Side-chain swaps in a minibinder against YlqD

Target, the YlqD protein from unclassified Candidatus Melainabacteria: MEMKSIKVKRPIKIKTVVTDKFKQQAQEELNKEIHLLDSQIMQLELQSKQIQDQASEFSNLYGDNSVDQIKQALEEIVRRLQQMSELKNEMVSQKESISHLALNNVIITGSLENYVELRTGENIYDKFHEAEILVKDGVIQEIRD

Starting binder: SLELIVSRMALVIQVLGSPEAAYELVREFRRAVRARGEDDIEITLEVRPGRDADGRPQHVFHVEATRTSDGSTETSSTTVEVN

Predicted complex (target, then binder):
């Protein structure tokens, strides 16, 4: 039997210990993202109003409001606003969830990946299991490979 | 006014962002202006490829409205860049 090998990606789960510092930093990060979304929402709402006002002014001057591209632009803005509102609501919900986390609980906060080499004759499940990294306040506490 | 025509088209182009939508928009605006009897207004669109500061592809839209009457010419134009 010829020995052959291949490199495959394996996920590495990042688990974080809940500390007061973690909660504060997570809340601050979500607040920044919500603030950016609020700014984008305000810009889109202003753009929508500008298009509506100019559509009305144009219709007063030229009479016909059958410009389909104006309608399509307004509909696209509504779609984008809906997406941003849903994302904002999710972030607000995440802030609420973080505030209720018990100290010293362990939660999943992300994932990385590395390559593992699989060889003919090896048991794939011995090598392709999920690895874990435990972190507390940015410091790696434990690596389970 | 010519500025109103150009500024309205630019706002819509910024949202829709495609050359196909922009050409259709120009056609629709030409129709509206002509229906009002303002045959002295010419609307033109030029679309060029471009790149933003990060090197990503863009469409560069140049929209121009021109009125010519009794030997005088008035022009308004703007440029819209969309990724």
């Amino acid at each position: 039997m010829e020995m052959k090998s291949i490199k495959v990606k394996r996920p590495i789960k990042i688990k974080t210990v809940v500390t007061d510092k973690f909660k504060q930093q997570a809340q601050e990060e979500l607040n920044k993202e919500i603030h950016l979304l609020d700014s984008q929402i305000m810009q889109l709402e202003l753009q929508s109003k500008q298009i509506q006002d100019q559509a009305s002014e144009f219709s007063n001057l030229y009479g016909d409001n059958s410009v389909d591209q104006i309608k399509q632009a307004l509909e696209e803005i509504v779609r984008r606003l809906q997406q941003m509102s849903e994302l904002k609501n999710e972030m607000v919900s995440q802030k609420e969830s973080i505030s209720h986390l018990a100290l010293n609980n362990v939660i999943i906060t992300g994932s990385l990946e590395n390559y593992v080499e699989l060889r003919t004759g090896e048991n794939i499940y011995d090598k392709f299991h999920e690895a874990e990294i435990l972190v507390k306040d940015g410091v790696i506490q434990e690596i389970r490979d | 006014s010519l500025e109103l025509i150009v500024s309205r088209m630019a706002l819509v182009i910024q949202v829709l962002g495609s050359p196909e939508a922009a050409y259709e928009l120009v056609r629709e605006f030409r129709r509206a202006v002509r229906a009002r009897g303002e045959d002295d207004i010419e609307i033109t669109l030029e679309v060029r490829p471009g790149r933003d500061a990060d090197g990503r592809p863009q469409h560069v839209f140049h929209v121009e409205a021109t009125r010519t009457s009794d030997g005088s010419t008035e022009t308004s134009s703007t440029t819209v860049e969309v990724n």

Every structure and effect described here was predicted by computation, and none was measured.

Trial 1. Two binder swaps, V to I at position 15 and E to Q at position 28, were predicted to be damaging. In the starting design, V15 on the first helix lay against target A73, E76 and I77, while E28 on the second helix hydrogen-bonded to the backbone of target D68 and Q69. The variant could not be placed reliably, leaving the cause unclear, and the starting design remained the current lead.

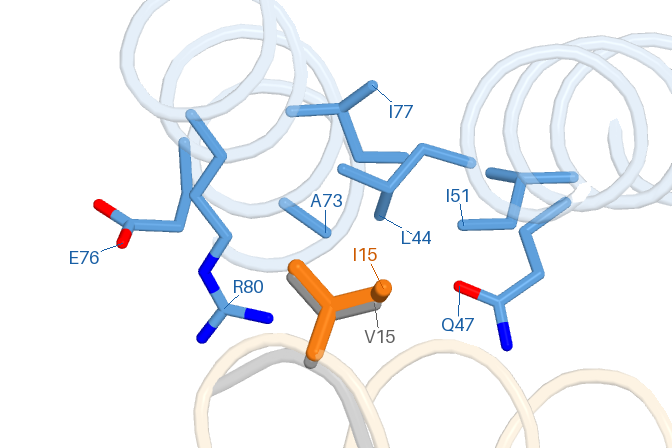
V to I at position 15 near target A73, E76, I77 and R80, with the old side chain gray, the new one orange and target residues blue. In every panel, a dashed line is a polar contact in that particular model; a bond that most other predictions lack is treated as absent in the text.

Trial 2. With I to V at position 5 and I to L at position 41, the modelled interface deteriorated sharply. Binder I5 had rested on target Y62, which I41 on the first strand only grazed. Valine may have covered less of that ring, but no dependable binding mode emerged to show this.

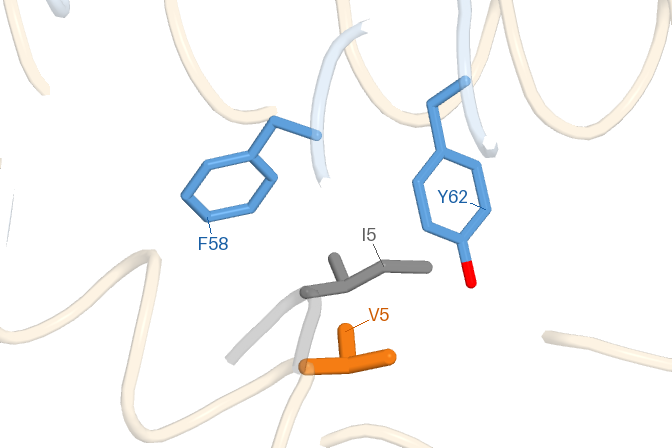
I to V at position 5, beside target F58 and Y62.

Trial 3. Swapping E to D at position 28 and A to R at position 32 greatly decreased predicted affinity. Binder A32 had sat against target F58, where a long, charged arginine might fit poorly, and aspartate might be too short for the backbone bonds made by binder E28. Both ideas remained inferences, as the new contacts were uncertain.

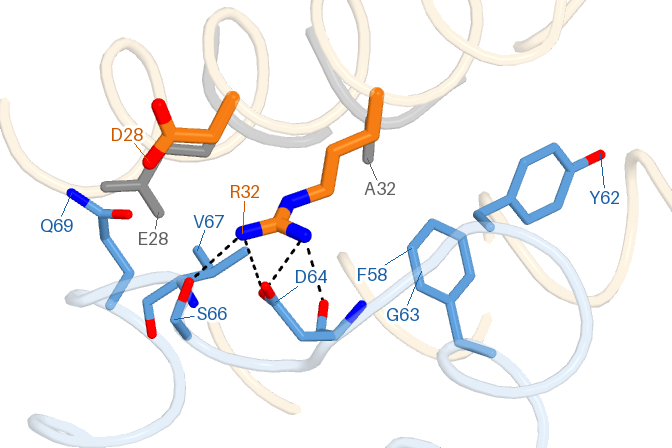
E to D at position 28 and A to R at position 32, with target F58, Y62, V67 and Q69.

Trial 4. S to T at position 7, paired with E to K at position 28, was predicted to be severely damaging. Binder S7 had hydrogen-bonded to target Q54. Threonine adds a branch there, and lysine cannot accept hydrogen bonds from backbone amides as glutamate can. Either might explain why the variant found no convincing placement.

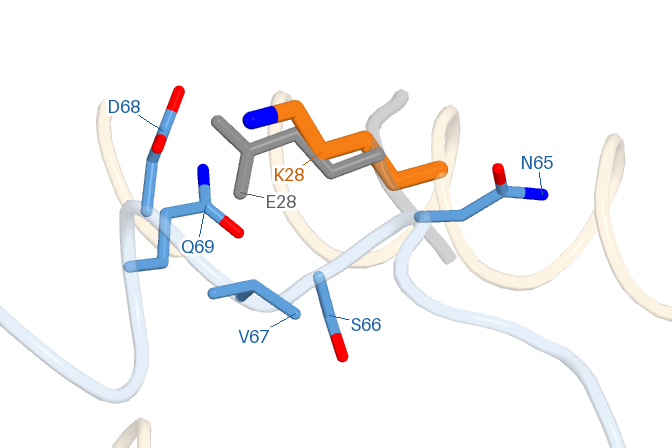
E to K at position 28, alongside target V67, D68 and Q69.

Trial 5. With V to I at position 15 and V to A at position 26, the modelled interface improved. Binder I15 kept valine's contacts with target A73, E76 and I77 and its backbone hydrogen bond to target R80, while position 26 had no consistent contact before or after. The extra carbon may have filled the site better, but the contacts did not explain the gain, and some were lost at binder R8, L11 and E28. This variant became the current lead, casting suspicion on Q28 in trial 1.

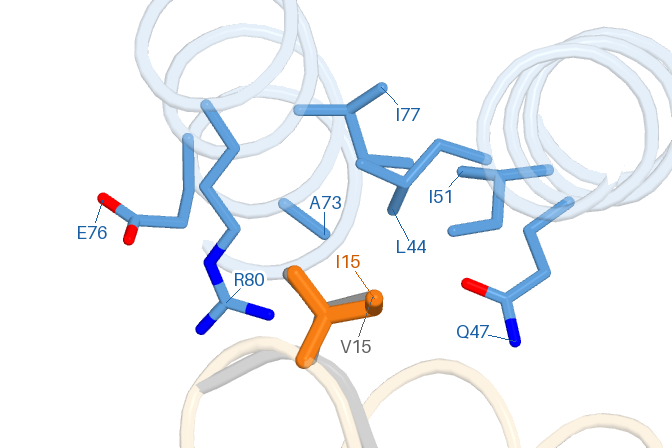
V to I at position 15, among target I51, A73, E76, I77 and R80.

Trial 6. Predicted affinity decreased steeply after L to S at position 16 and A to L at position 21. Binder L16 had covered target Q69, Q72 and A73, whereas A21 only brushed Q69. The variant's position was unresolved, but serine plausibly gave up that packing, and the added leucine may have crowded its surroundings.

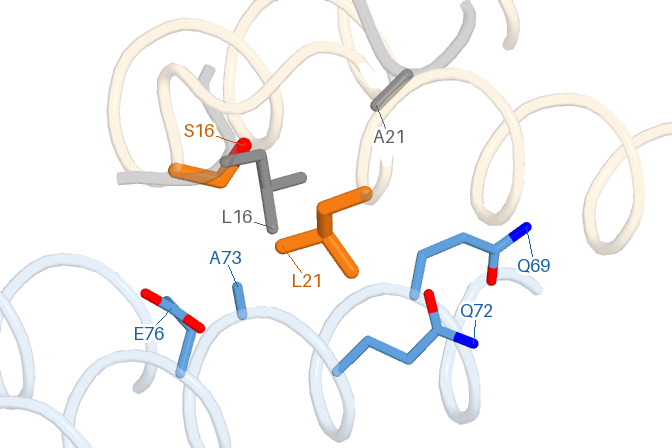
L to S at position 16 and A to L at position 21, near target Q69, Q72 and A73.

Trial 7. R to W at position 31 and A to V at position 35 were together predicted to be highly damaging. In the current lead, these second-helix residues touched target Y62 and L61, respectively. A bulky ring and a branched side chain less suited to helices may have disturbed this edge, though no trustworthy complex was obtained.

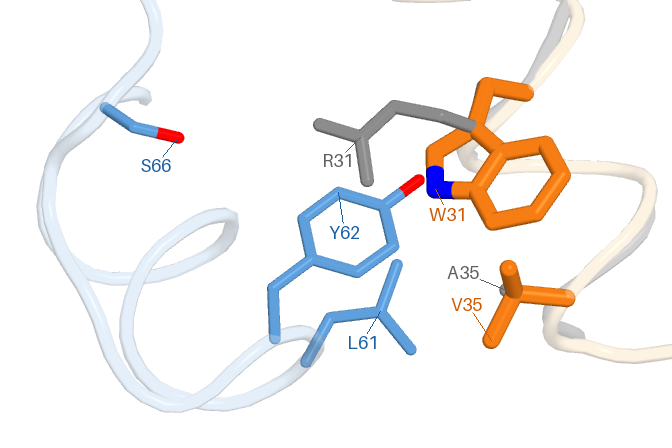
R to W at position 31 and A to V at position 35, overlaid on the earlier design's pose with target L61, Y62 and S66.

Trial 8. The swaps R to K at position 8 and A to G at position 35 decreased predicted affinity. Binder R8 had formed a salt bridge with target E57. K8 instead bonded to the backbone of target I51 and Q54 and reached A55 and I70, while G35 lost alanine's contact with target L61. The lost interactions, or glycine's flexibility within a helix, may have outweighed the gains.

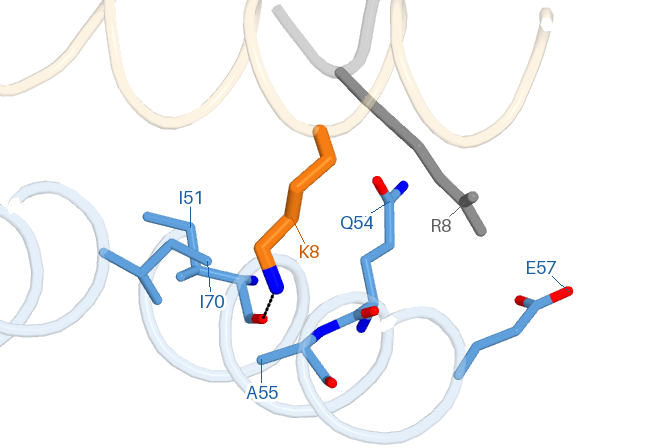
R to K at position 8, with target I51, Q54, E57 and I70.

Trial 9. On swapping L to A at position 25 and F to Y at position 29, the modelled interface deteriorated badly. Binder L25 had leaned on target Q69, and binder F29 on target F58. The new arrangement was too uncertain to read, but alanine removes packing surface and tyrosine may have brought a hydroxyl into a nonpolar spot.

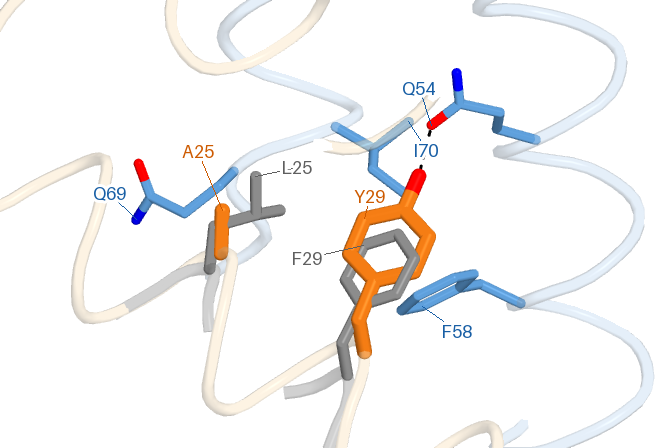
L to A at position 25 and F to Y at position 29, near target F58, Q69 and I70.

Trial 10. L to I at position 16 and L to I at position 25 caused a large decrease in predicted affinity. Both binder leucines had touched target Q69, and the variant had no well-defined docking. Isoleucine is similarly hydrophobic but branches nearer the backbone, so shape or helix preference probably mattered at one or both sites.

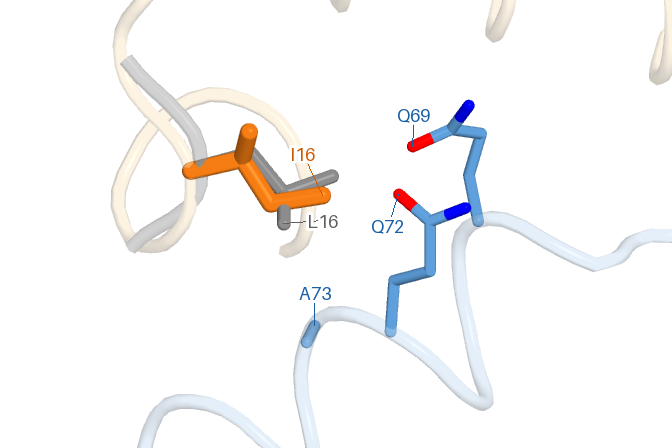
L to I at position 16, facing target Q69, Q72 and A73.

Trial 11. The combination of L to F at position 11 and R to E at position 36 was predicted to be very damaging. Binder L11 had met target Q47, Q50 and I51, and binder R36 had met target L61. Without a reliable complex, the effect of the larger ring could not be separated from that of the charge reversal.

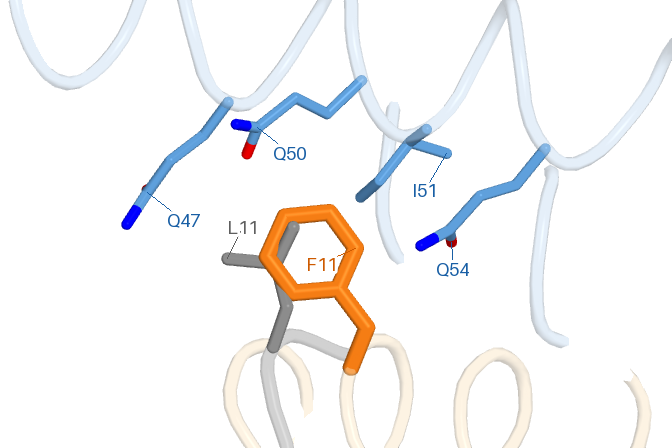
L to F at position 11, beside target Q47, Q50, I51 and Q54.

Trial 12. After V to T at position 12 and L to H at position 16, the modelled interface deteriorated markedly. Both original binder residues had contacted target Q69, with L16 extending to target Q72 and A73. The variant's contacts could not be assigned, but the result suggested that this stretch of the first helix favored nonpolar side chains.

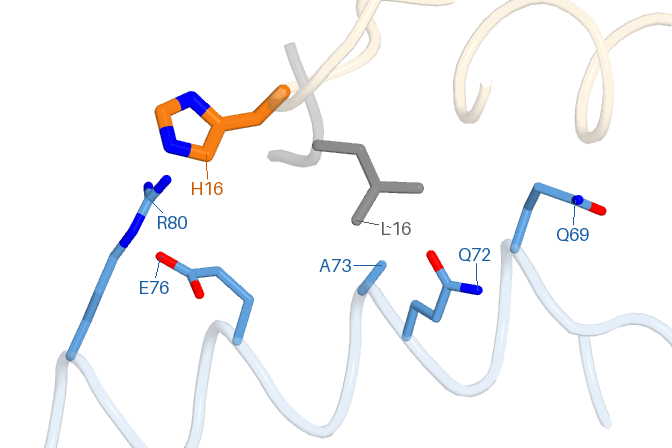
L to H at position 16, superimposed on the earlier design's pose with target Q69, Q72, A73 and E76.

Trial 13. L to N at position 11 and R to A at position 36 were predicted to be advantageous. Binder N11 exchanged leucine's packing for a hydrogen bond to target Q54, a reasonable match for a glutamine-rich patch. Binder A36 touched target Y62, whereas arginine had touched L61. Elsewhere, binder S1, I15 and F29 gained contacts with target Y62, Q47 and I70, respectively. Neither swap could be credited alone, and both entered the current lead.

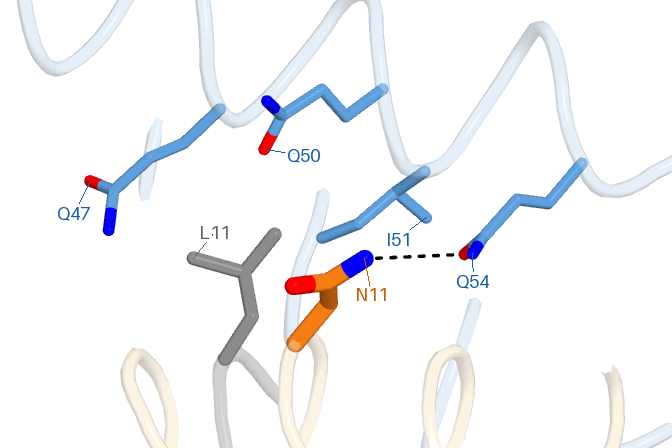
L to N at position 11, with target Q47, Q50, I51 and Q54.

Trial 14. With L to F at position 4 and I to V at position 5, predicted affinity decreased. Binder F4 kept target E57 and F58 but left Q54 for L61 and Y62, while the shortened V5 scarcely reached Y62. The hydrogen bonds from binder S1 and S7 also disappeared, suggesting that the start of the helix sat less well.

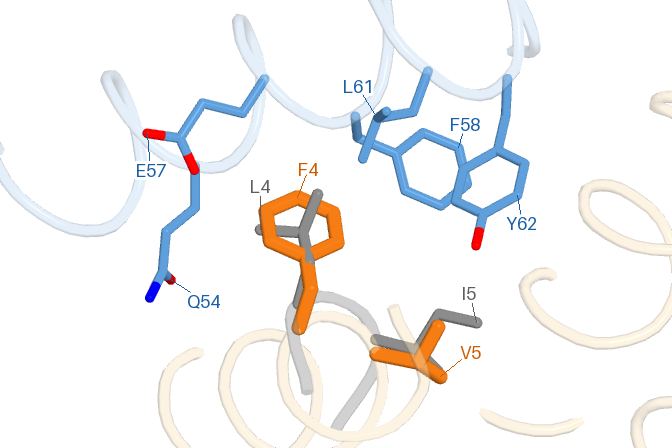
L to F at position 4 and I to V at position 5, against target E57, F58, L61 and Y62.

Trial 15. Swapping R to L at position 8 and N to H at position 11 increased predicted affinity. Binder L8 retained arginine's contacts with target Q54, F58 and I70 and traded A55 for I51, a largely hydrophobic setting that probably suited leucine. Binder H11 preserved the hydrogen bond to target Q54 and added packing against Q50 and I51. Binder I5 also reached target F58, and binder V12 reached target A73. The pair was carried forward in the current lead.

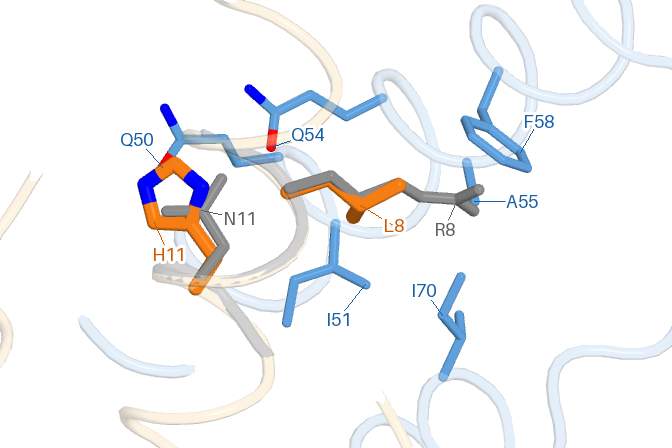
R to L at position 8 and N to H at position 11, among target Q50, I51, Q54, F58 and I70.

Trial 16. L to R at position 4 and L to V at position 8 made the modelled interface deteriorate. Binder R4 gained a salt bridge to target E57 but lost Q54 and F58, and binder V8 no longer reached target I51 or F58. The charge pair apparently did not repay the lost hydrophobic packing.

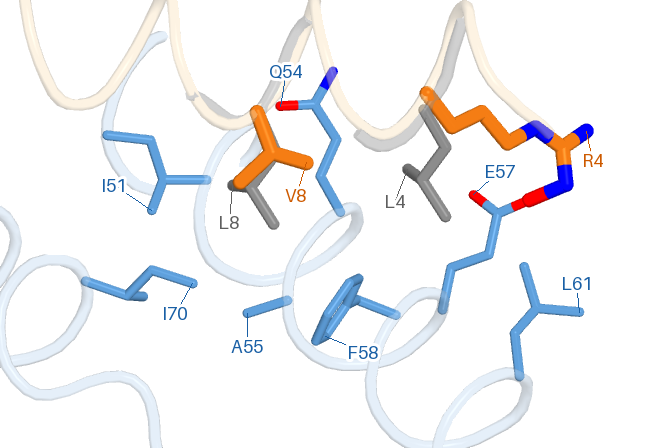
L to R at position 4 and L to V at position 8, with target I51, Q54, E57, F58 and I70.

Trial 17. L to A at position 4 and R to Y at position 31 were predicted to be tolerated, with little net change. Binder A4 gave up contacts with target Q54, E57 and F58, binder Y31 lacked arginine's bond to the backbone of target S66, and binder S1 lost its bond to target Y62. These interactions seemed dispensable, although the current lead was retained.

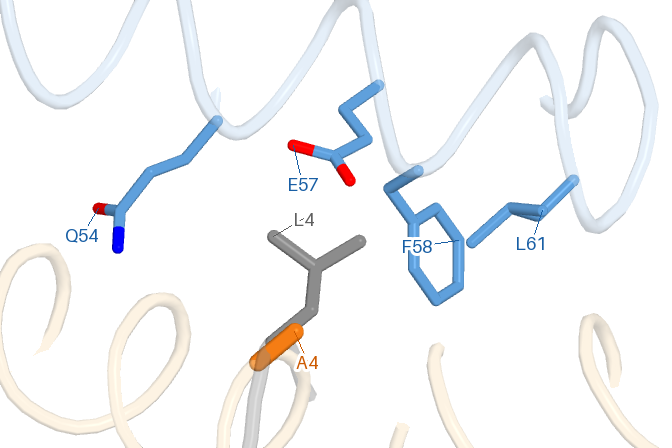
L to A at position 4, near target Q54, E57, F58 and L61.

Trial 18. H to N at position 11 and E to Q at position 28 left predicted affinity about the same. Binder N11 still bonded to target Q54 and touched I51, but not Q50. Binder Q28 kept the bonds to the backbone of target D68 and Q69, shedding both the packing and the like-charge pairing with D68. A negative charge thus seemed unnecessary here, and glutamine alone was no simple explanation for trial 1. The current lead stood.

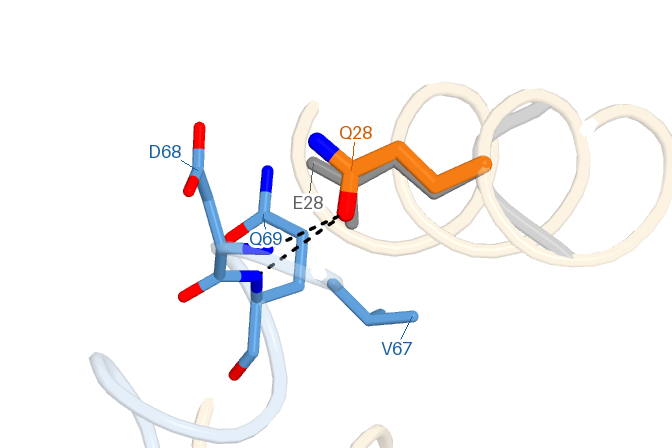
E to Q at position 28, beside target V67, D68 and Q69.

The best design came from trial 15 and carried L8, H11, I15, A26 and A36, with a modelled interface greatly improved over the start.

Final binder: SLELIVSLMAHVIQILGSPEAAYELAREFRRAVRAAGEDDIEITLEVRPGRDADGRPQHVFHVEATRTSDGSTETSSTTVEVN

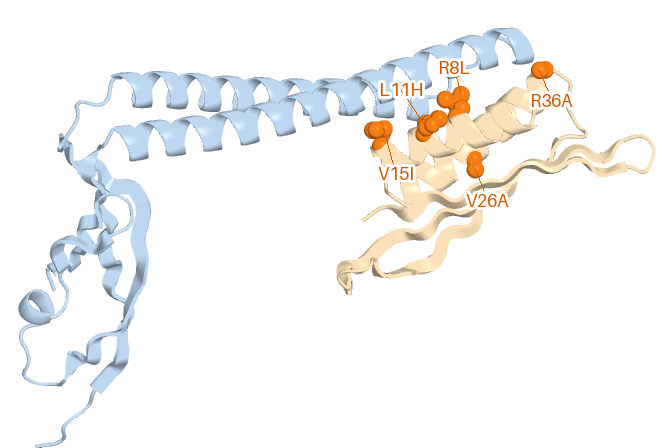
The whole final complex, with the target pale blue, the binder pale orange and side chains that differ from the start as orange spheres.

Against this target, the predictions favored two binder helices covering the hydrophobic surface around target I51, F58, Y62, I70 and A73. On the binder's first helix, that meant isoleucine at 5 and 15, leucine at 8 and 16, and valine at 12. On the second, it meant keeping L25 and F29, with small alanines at 32 and 36. The favored polar contacts came from binder S7 and a histidine or asparagine at 11, directed at target Q54, and from glutamate or, in the final setting, glutamine at 28, directed at the backbone of target D68 and Q69. Binder positions 4 and 31 could give up their contacts at little predicted cost.

The predictions disfavored shortening binder residues 5, 25 or leucine 8, making 12 or 16 polar, replacing leucines 16 and 25 with isoleucine, placing aspartate or lysine at 28, and adding bulk at 29 or 32. Because every swap came with a partner, each of these single-position preferences remained an inference.